# Antibody mutations against an HMA domain-containing protein

The target was an HMA domain-containing protein from Pentapetalae.

Target sequence: MANVVELKVGLHCDECIKKILRAIKKIEDIETYDIDKQLSKVTVTGNVTTEEVIKVIHKVGKQASNWGQQEPSADNCYSYSV

Starting Fv, with heavy (HC) and light (LC) chains each numbered sequentially: VH: EVQLVESGGGLVQPGGSLRLSCAASGFTIRTNEMSWVRQAPGKGLEWVANIYPPPDVTYYLDSLKGRFTISRDNAKNSLYLQMNSLRAEDTAVYYCARQPFPGKNEPGPWGQGTLVTVSS VL: DIQMTQSPSSLSASVGDRVTITCRASQGVDDDLAWYQQKPGKAPKLLLYAADRLGSGVPSRFSGSGSGTDFTLTISSLQPEDFATYYCQQSYSTPETFGQGTKVEIK

All structures and binding outcomes here were predicted by a model, and none was measured in an assay.

## CDR-H3 and CDR-L2

The first mutation was HC Lys104Asn, in CDR-H3, where the lysine only grazed target Lys25 and Glu28. The variant's predicted affinity fell below that of the starting design, which remained the baseline.

HC Asn104 found no stable partner, and the antibody shifted on the target. HC Phe101 reached target Ile30, HC Pro102 met target Glu28, and LC Asp31 paired with target Lys26. These gains did not explain the decline, but removing a positive charge near the target's acidic loop may have contributed.

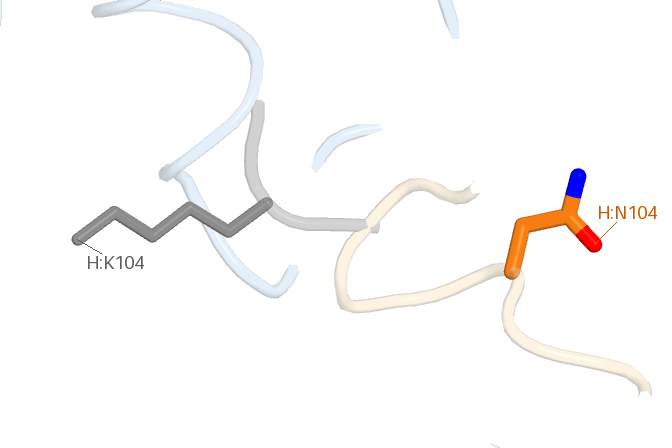
HC Lys104Asn, with the old binder laid onto the new pose and no target residue near enough to draw; close-ups show the old side chain in gray, the new in orange and target residues in blue. The close-ups each come from a single predicted structure, whose polar contacts are dashed; the text counts only contacts that most of the models share.

HC Phe101Leu changed a CDR-H3 ring that rested against target Leu21, Ile24, Lys25 and Tyr33. This variant was expected to bind more weakly than the baseline and was set aside.

The model could not place it on the target with confidence. In the starting arrangement, the smaller leucine may have been unable to cover the largely hydrophobic patch between the target's helix and strand.

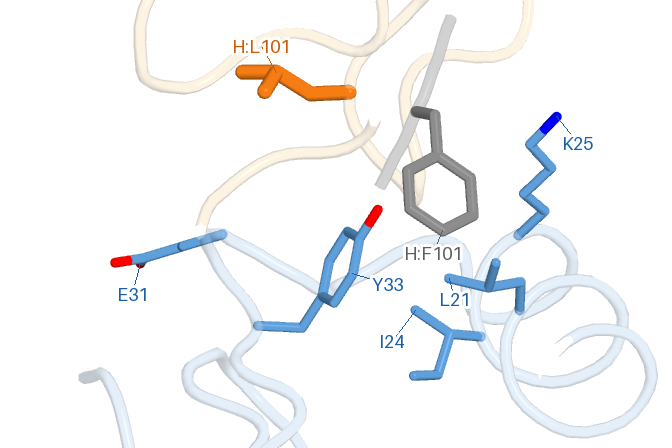
HC Phe101Leu with target Leu21, Ile24, Lys25, Glu31 and Tyr33.

LC Arg53His replaced a CDR-L2 arginine that formed a salt bridge with target Glu28. The variant was predicted to be about as effective a binder as the baseline, which stayed in place.

The shorter, mostly neutral histidine made no lasting contact, and LC Asp31 took over from LC Asp30 as a partner of target Lys26. The arginine's salt bridge was probably worth little, as is common for ion pairs exposed to water.

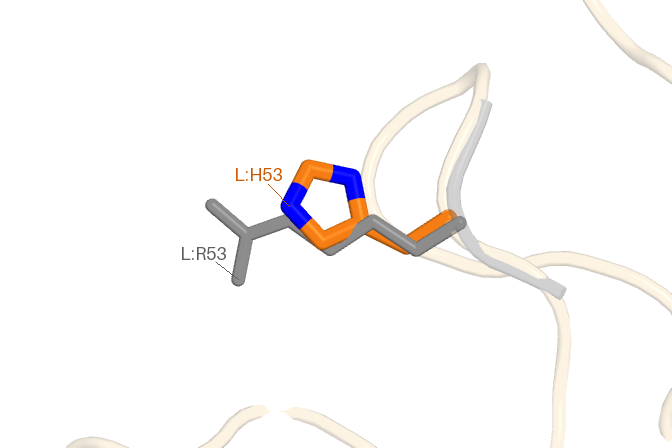
LC Arg53His, with the old binder laid onto the new pose and no target residue near enough to draw.

## CDR-H2 and CDR-H3 across the helix and strand

HC Tyr59Arg, in CDR-H2, exchanged a ring that lay against Lys18 of the target helix. According to the model, it likely diminished binding, and it was not kept.

HC Arg59 formed a salt bridge with target Glu15 but also brought its positive charge close to target Lys18. That repulsion may have outweighed the new pairing, a hazard wherever acidic and basic residues share a helix face.

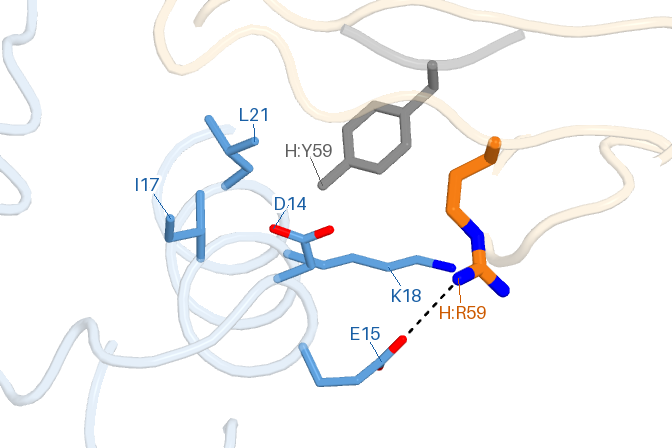
HC Tyr59Arg with target Asp14, Glu15, Ile17, Lys18 and Leu21.

HC Pro102Asp altered a CDR-H3 proline that touched target Ile30. Predicted affinity dropped sharply, and the baseline was unchanged.

No reliable binding pose emerged. Aspartate would have put a negative charge beside a hydrophobic residue flanked by target Asp29 and Glu31. Losing the proline's backbone constraint may also have loosened the loop.

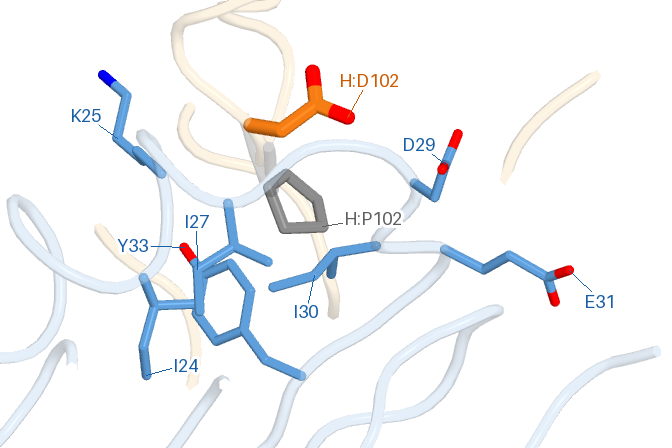
HC Pro102Asp with target Ile24, Lys25, Ile27, Asp29, Ile30, Glu31 and Tyr33.

HC Pro55Gly changed the third of three consecutive CDR-H2 prolines, which sat against target Ile35 and Lys37. The variant was expected to bind more strongly than the baseline, and it became the new one.

The glycine had no persistent contact of its own, but the antibody settled into a different position. HC Arg30 formed a salt bridge with target Asp34, while HC Tyr52 gained a hydrogen bond to target Lys18 and leaned on target Tyr33. The bridge between LC Arg53 and target Glu28 disappeared. Glycine's flexibility probably let a stiff loop fit better along the target's strand.

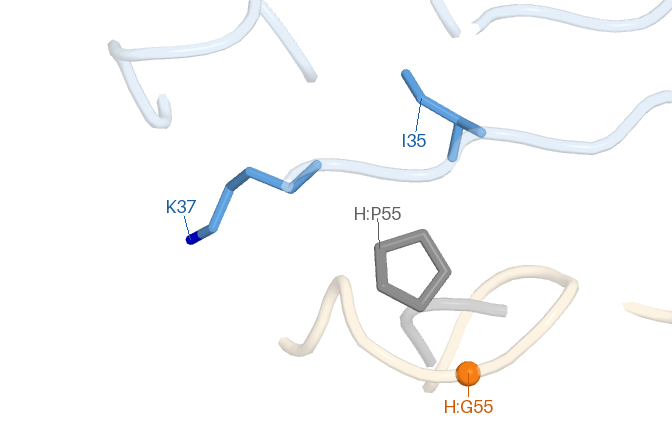
HC Pro55Gly with target Ile35 and Lys37.

HC Phe101Leu was then tried on the baseline carrying HC Gly55, where the phenylalanine touched target Lys25, Ile30, Glu31 and Tyr33. The variant was modelled as a stronger binder and was carried forward, making the baseline HC Pro55Gly/Phe101Leu.

The leucine kept the contacts with target Lys25, Ile30 and Tyr33 and gave up the one with target Glu31. The ring had already left target Leu21 and Ile24, and its new surroundings may have suited a compact aliphatic side chain. The same mutation had thus given opposite predictions on backgrounds that differed by a single residue.

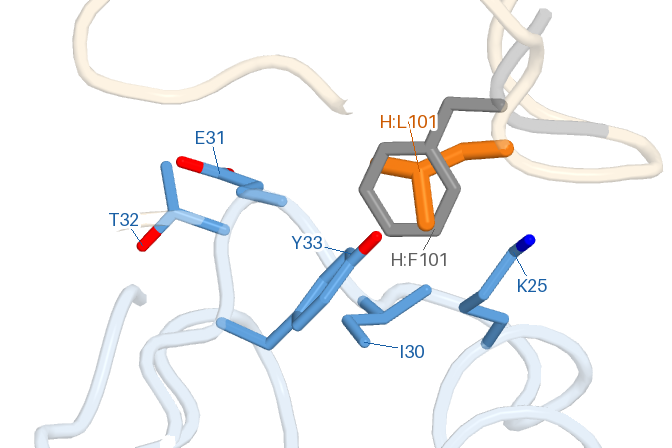
HC Phe101Leu with target Lys25, Ile30, Glu31, Thr32 and Tyr33.

## Side chains along CDR-H2

HC Tyr52Ala removed a CDR-H2 ring that lay against target Leu21 and Tyr33. From what the model said, it likely weakened binding severely, so the tyrosine stayed.

The alanine still touched target Leu21 but no longer reached target Tyr33. Further along the loop, HC Pro54 left target Asp34, and HC Asp56 lost its hydrogen bond to the backbone of target Lys37. Neither a new salt bridge from LC Asp30 to target Arg22 nor the separation of HC Asp56 from the like-charged target Asp36 compensated. The ring apparently helped seat the whole loop.

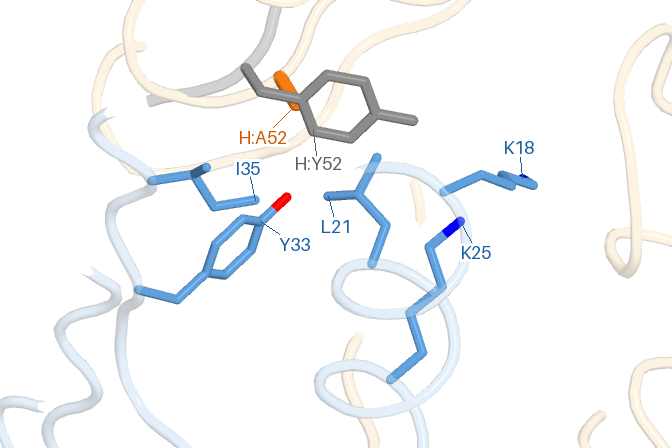
HC Tyr52Ala with target Lys18, Leu21, Lys25, Tyr33 and Ile35.

HC Tyr52His replaced the same tyrosine, with its contacts to target Leu21 and Tyr33. Predicted affinity was roughly maintained, and the baseline kept tyrosine.

The histidine rested on target Leu21 and hydrogen-bonded to target Tyr33, although HC Tyr59 lost its bond to the backbone of target Asp14. A smaller polar ring seemed sufficient to span the helix and strand, which alanine could not do.

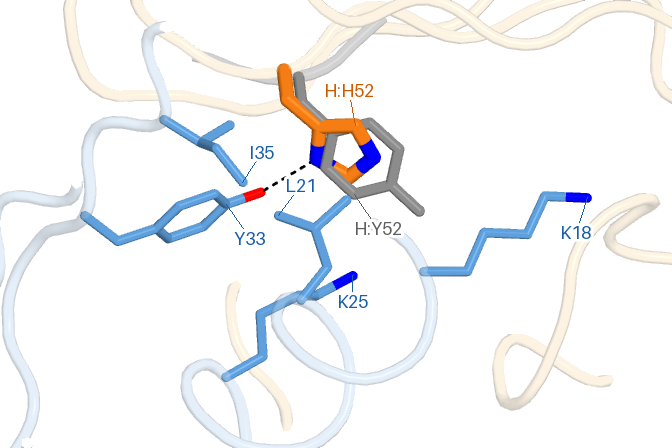
HC Tyr52His with target Lys18, Leu21, Lys25, Tyr33 and Ile35.

HC Tyr59Thr changed a residue that by now touched target Asp14 and hydrogen-bonded to the target backbone at Asp14 and Lys18. The variant was expected to bind on par with the baseline and was not adopted.

The threonine kept only the packing against target Asp14, and the binding position shifted. HC Tyr52 traded target Tyr33 for Ile17, HC Leu101 reached target Ile24, and HC Lys104 met target Lys25. HC Glu33 lost its salt bridge to target Lys25, while HC Asp56 moved away from target Asp36. Gains and losses seemed to cancel, suggesting that arginine's earlier penalty here owed more to charge than to the missing ring.

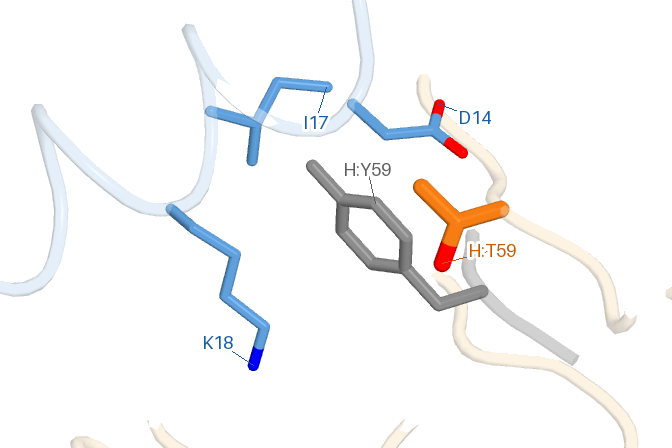
HC Tyr59Thr with target Asp14, Ile17 and Lys18.

HC Pro54Ile replaced the CDR-H2 proline that sat against target Asp34. The variant was predicted to be a far weaker binder than the baseline and was discarded.

The isoleucine still touched target Asp34, but the backbone hydrogen bond between HC Pro53 and target Ile35 broke. HC Asp56 also withdrew from target Asp36 and the backbone of target Lys37. The proline probably mattered mainly for holding the loop in a shape that could pair with the strand.

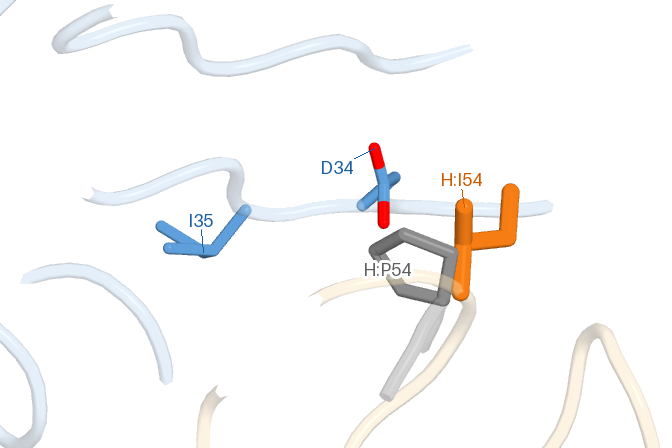
HC Pro54Ile with target Asp34 and Ile35.

HC Pro53Glu changed the neighboring proline, which lay on target Tyr33 and made that backbone hydrogen bond with target Ile35. The model indicated that it likely reduced binding greatly, and the baseline stood.

The variant's placement on the target was too uncertain to read contacts from. Glutamate plausibly cost the loop both rigidity and a nonpolar contact, while adding negative charge near target Asp34.

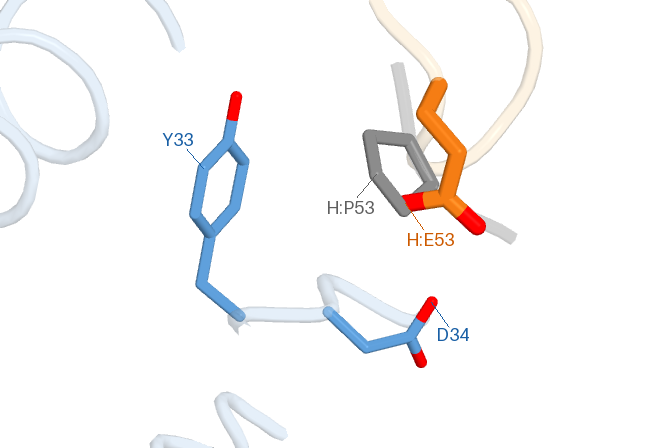
HC Pro53Glu with target Tyr33 and Asp34.

## The light chain loops and CDR-H2

LC Asp31Gly removed a CDR-L1 side chain that formed a salt bridge with target Lys26. Computed affinity stayed about level, and the mutation was not retained.

The glycine made no regular contact, while HC Lys104 gained a salt bridge with target Glu31. That gain may have offset the loss, or nearby LC Asp32 may have been partner enough for target Lys26.

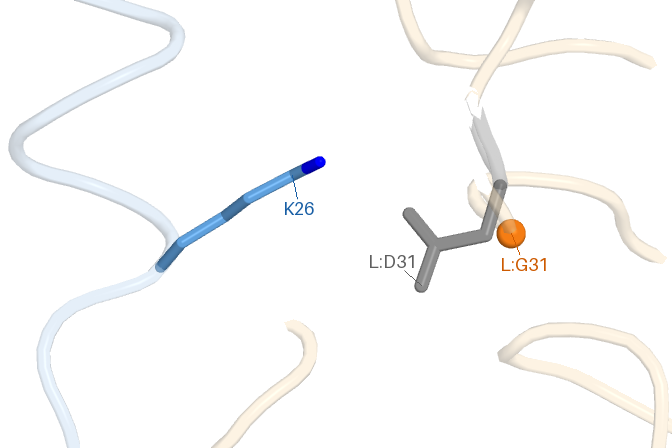
LC Asp31Gly with target Lys26.

HC Tyr52Trp returned to the ring that rested on target Leu21 and Tyr33. This variant was expected to bind much more weakly than the baseline and was dropped.

The tryptophan kept both contacts and added target Lys25. However, HC Pro53 lost its backbone bond with target Ile35, and HC Asp56 pulled away from target Asp36 and the backbone of target Lys37. The bulkier indole probably pushed the loop off the strand. Together with alanine and histidine, it pointed to a site sized for a single ring.

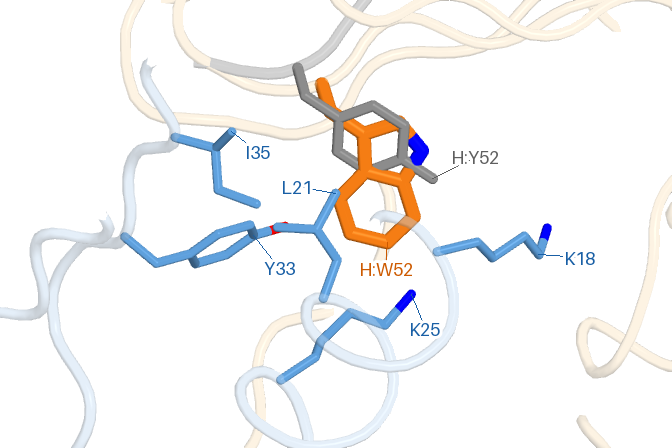
HC Tyr52Trp with target Lys18, Leu21, Lys25, Tyr33 and Ile35.

LC Pro95Glu changed a CDR-L3 proline that had no consistent contact with the target. The variant was modelled as a stronger binder than the baseline and replaced it.

The glutamate made no consistent contact either. The gains appeared in CDR-H3, where HC Gly103 formed backbone-to-backbone hydrogen bonds with target Lys25 and Asp29, and HC Lys104 came to rest on target Ile30. Removing the proline may have altered how the two chains fit together, but the contacts did not reveal how the effect reached CDR-H3.

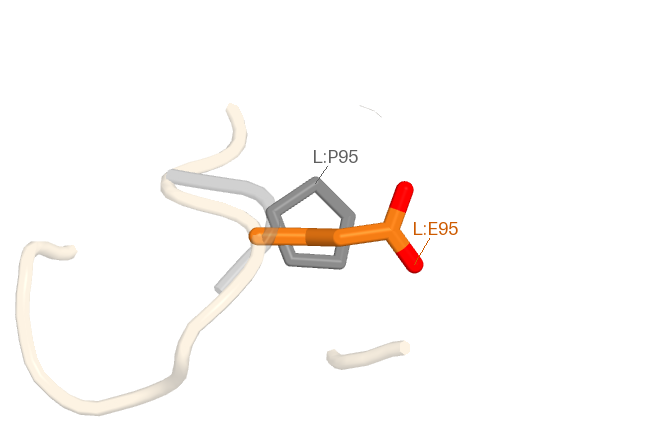
LC Pro95Glu, with no target residue near enough to draw.

## The resulting interface

The best design combined HC Pro55Gly/Phe101Leu with LC Pro95Glu. It was predicted to bind far better than the starting design, with a confidently modelled interface.

Its sequence was: VH: EVQLVESGGGLVQPGGSLRLSCAASGFTIRTNEMSWVRQAPGKGLEWVANIYPPGDVTYYLDSLKGRFTISRDNAKNSLYLQMNSLRAEDTAVYYCARQPLPGKNEPGPWGQGTLVTVSS VL: DIQMTQSPSSLSASVGDRVTITCRASQGVDDDLAWYQQKPGKAPKLLLYAADRLGSGVPSRFSGSGSGTDFTLTISSLQPEDFATYYCQQSYSTEETFGQGTKVEIK

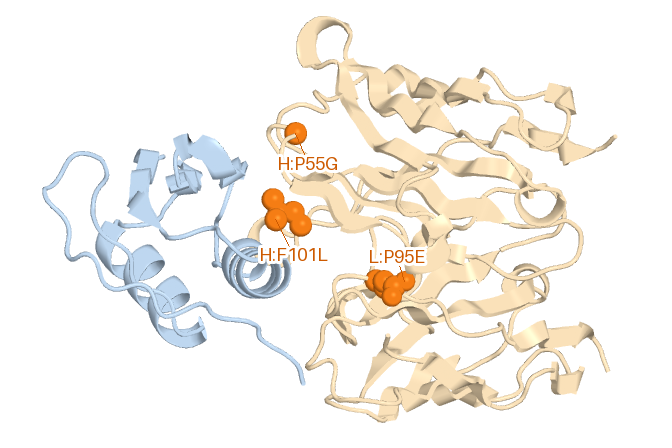
The whole complex, with the target in pale blue, the binder in pale orange and side chains that differ from the start as orange spheres.

## What the predictions favored for this target

The predictions favored a CDR-H2 seated closely along the target's strand. That called for a single ring, tyrosine or histidine, at HC 52 between target Leu21 and Tyr33. It also called for prolines at HC 53 and 54, apparently supporting backbone pairing with target Ile35, and a flexible glycine at HC 55. With that glycine present, leucine was preferred at HC 101 against target Lys25, Ile30 and Tyr33, followed by proline at HC 102 and lysine at HC 104. Glutamate was preferred to proline at LC 95, seemingly for an indirect effect.

Complementary charges surrounded this core. HC Glu33, LC Asp32 and LC Glu96 met the target helix's Lys25, Arg22, Lys26 and Lys18, while HC Arg30 and Lys104 met target Asp34 and Glu31. Not every ion pair was needed, since LC Arg53 and LC Asp31 could each be replaced with little predicted change.

The predictions argued against a very small or very bulky side chain at HC 52, a branched residue in place of HC Pro54, and acidic residues at HC 53 or 102. At HC 59, beside target Lys18, they favored a neutral side chain over a positive one.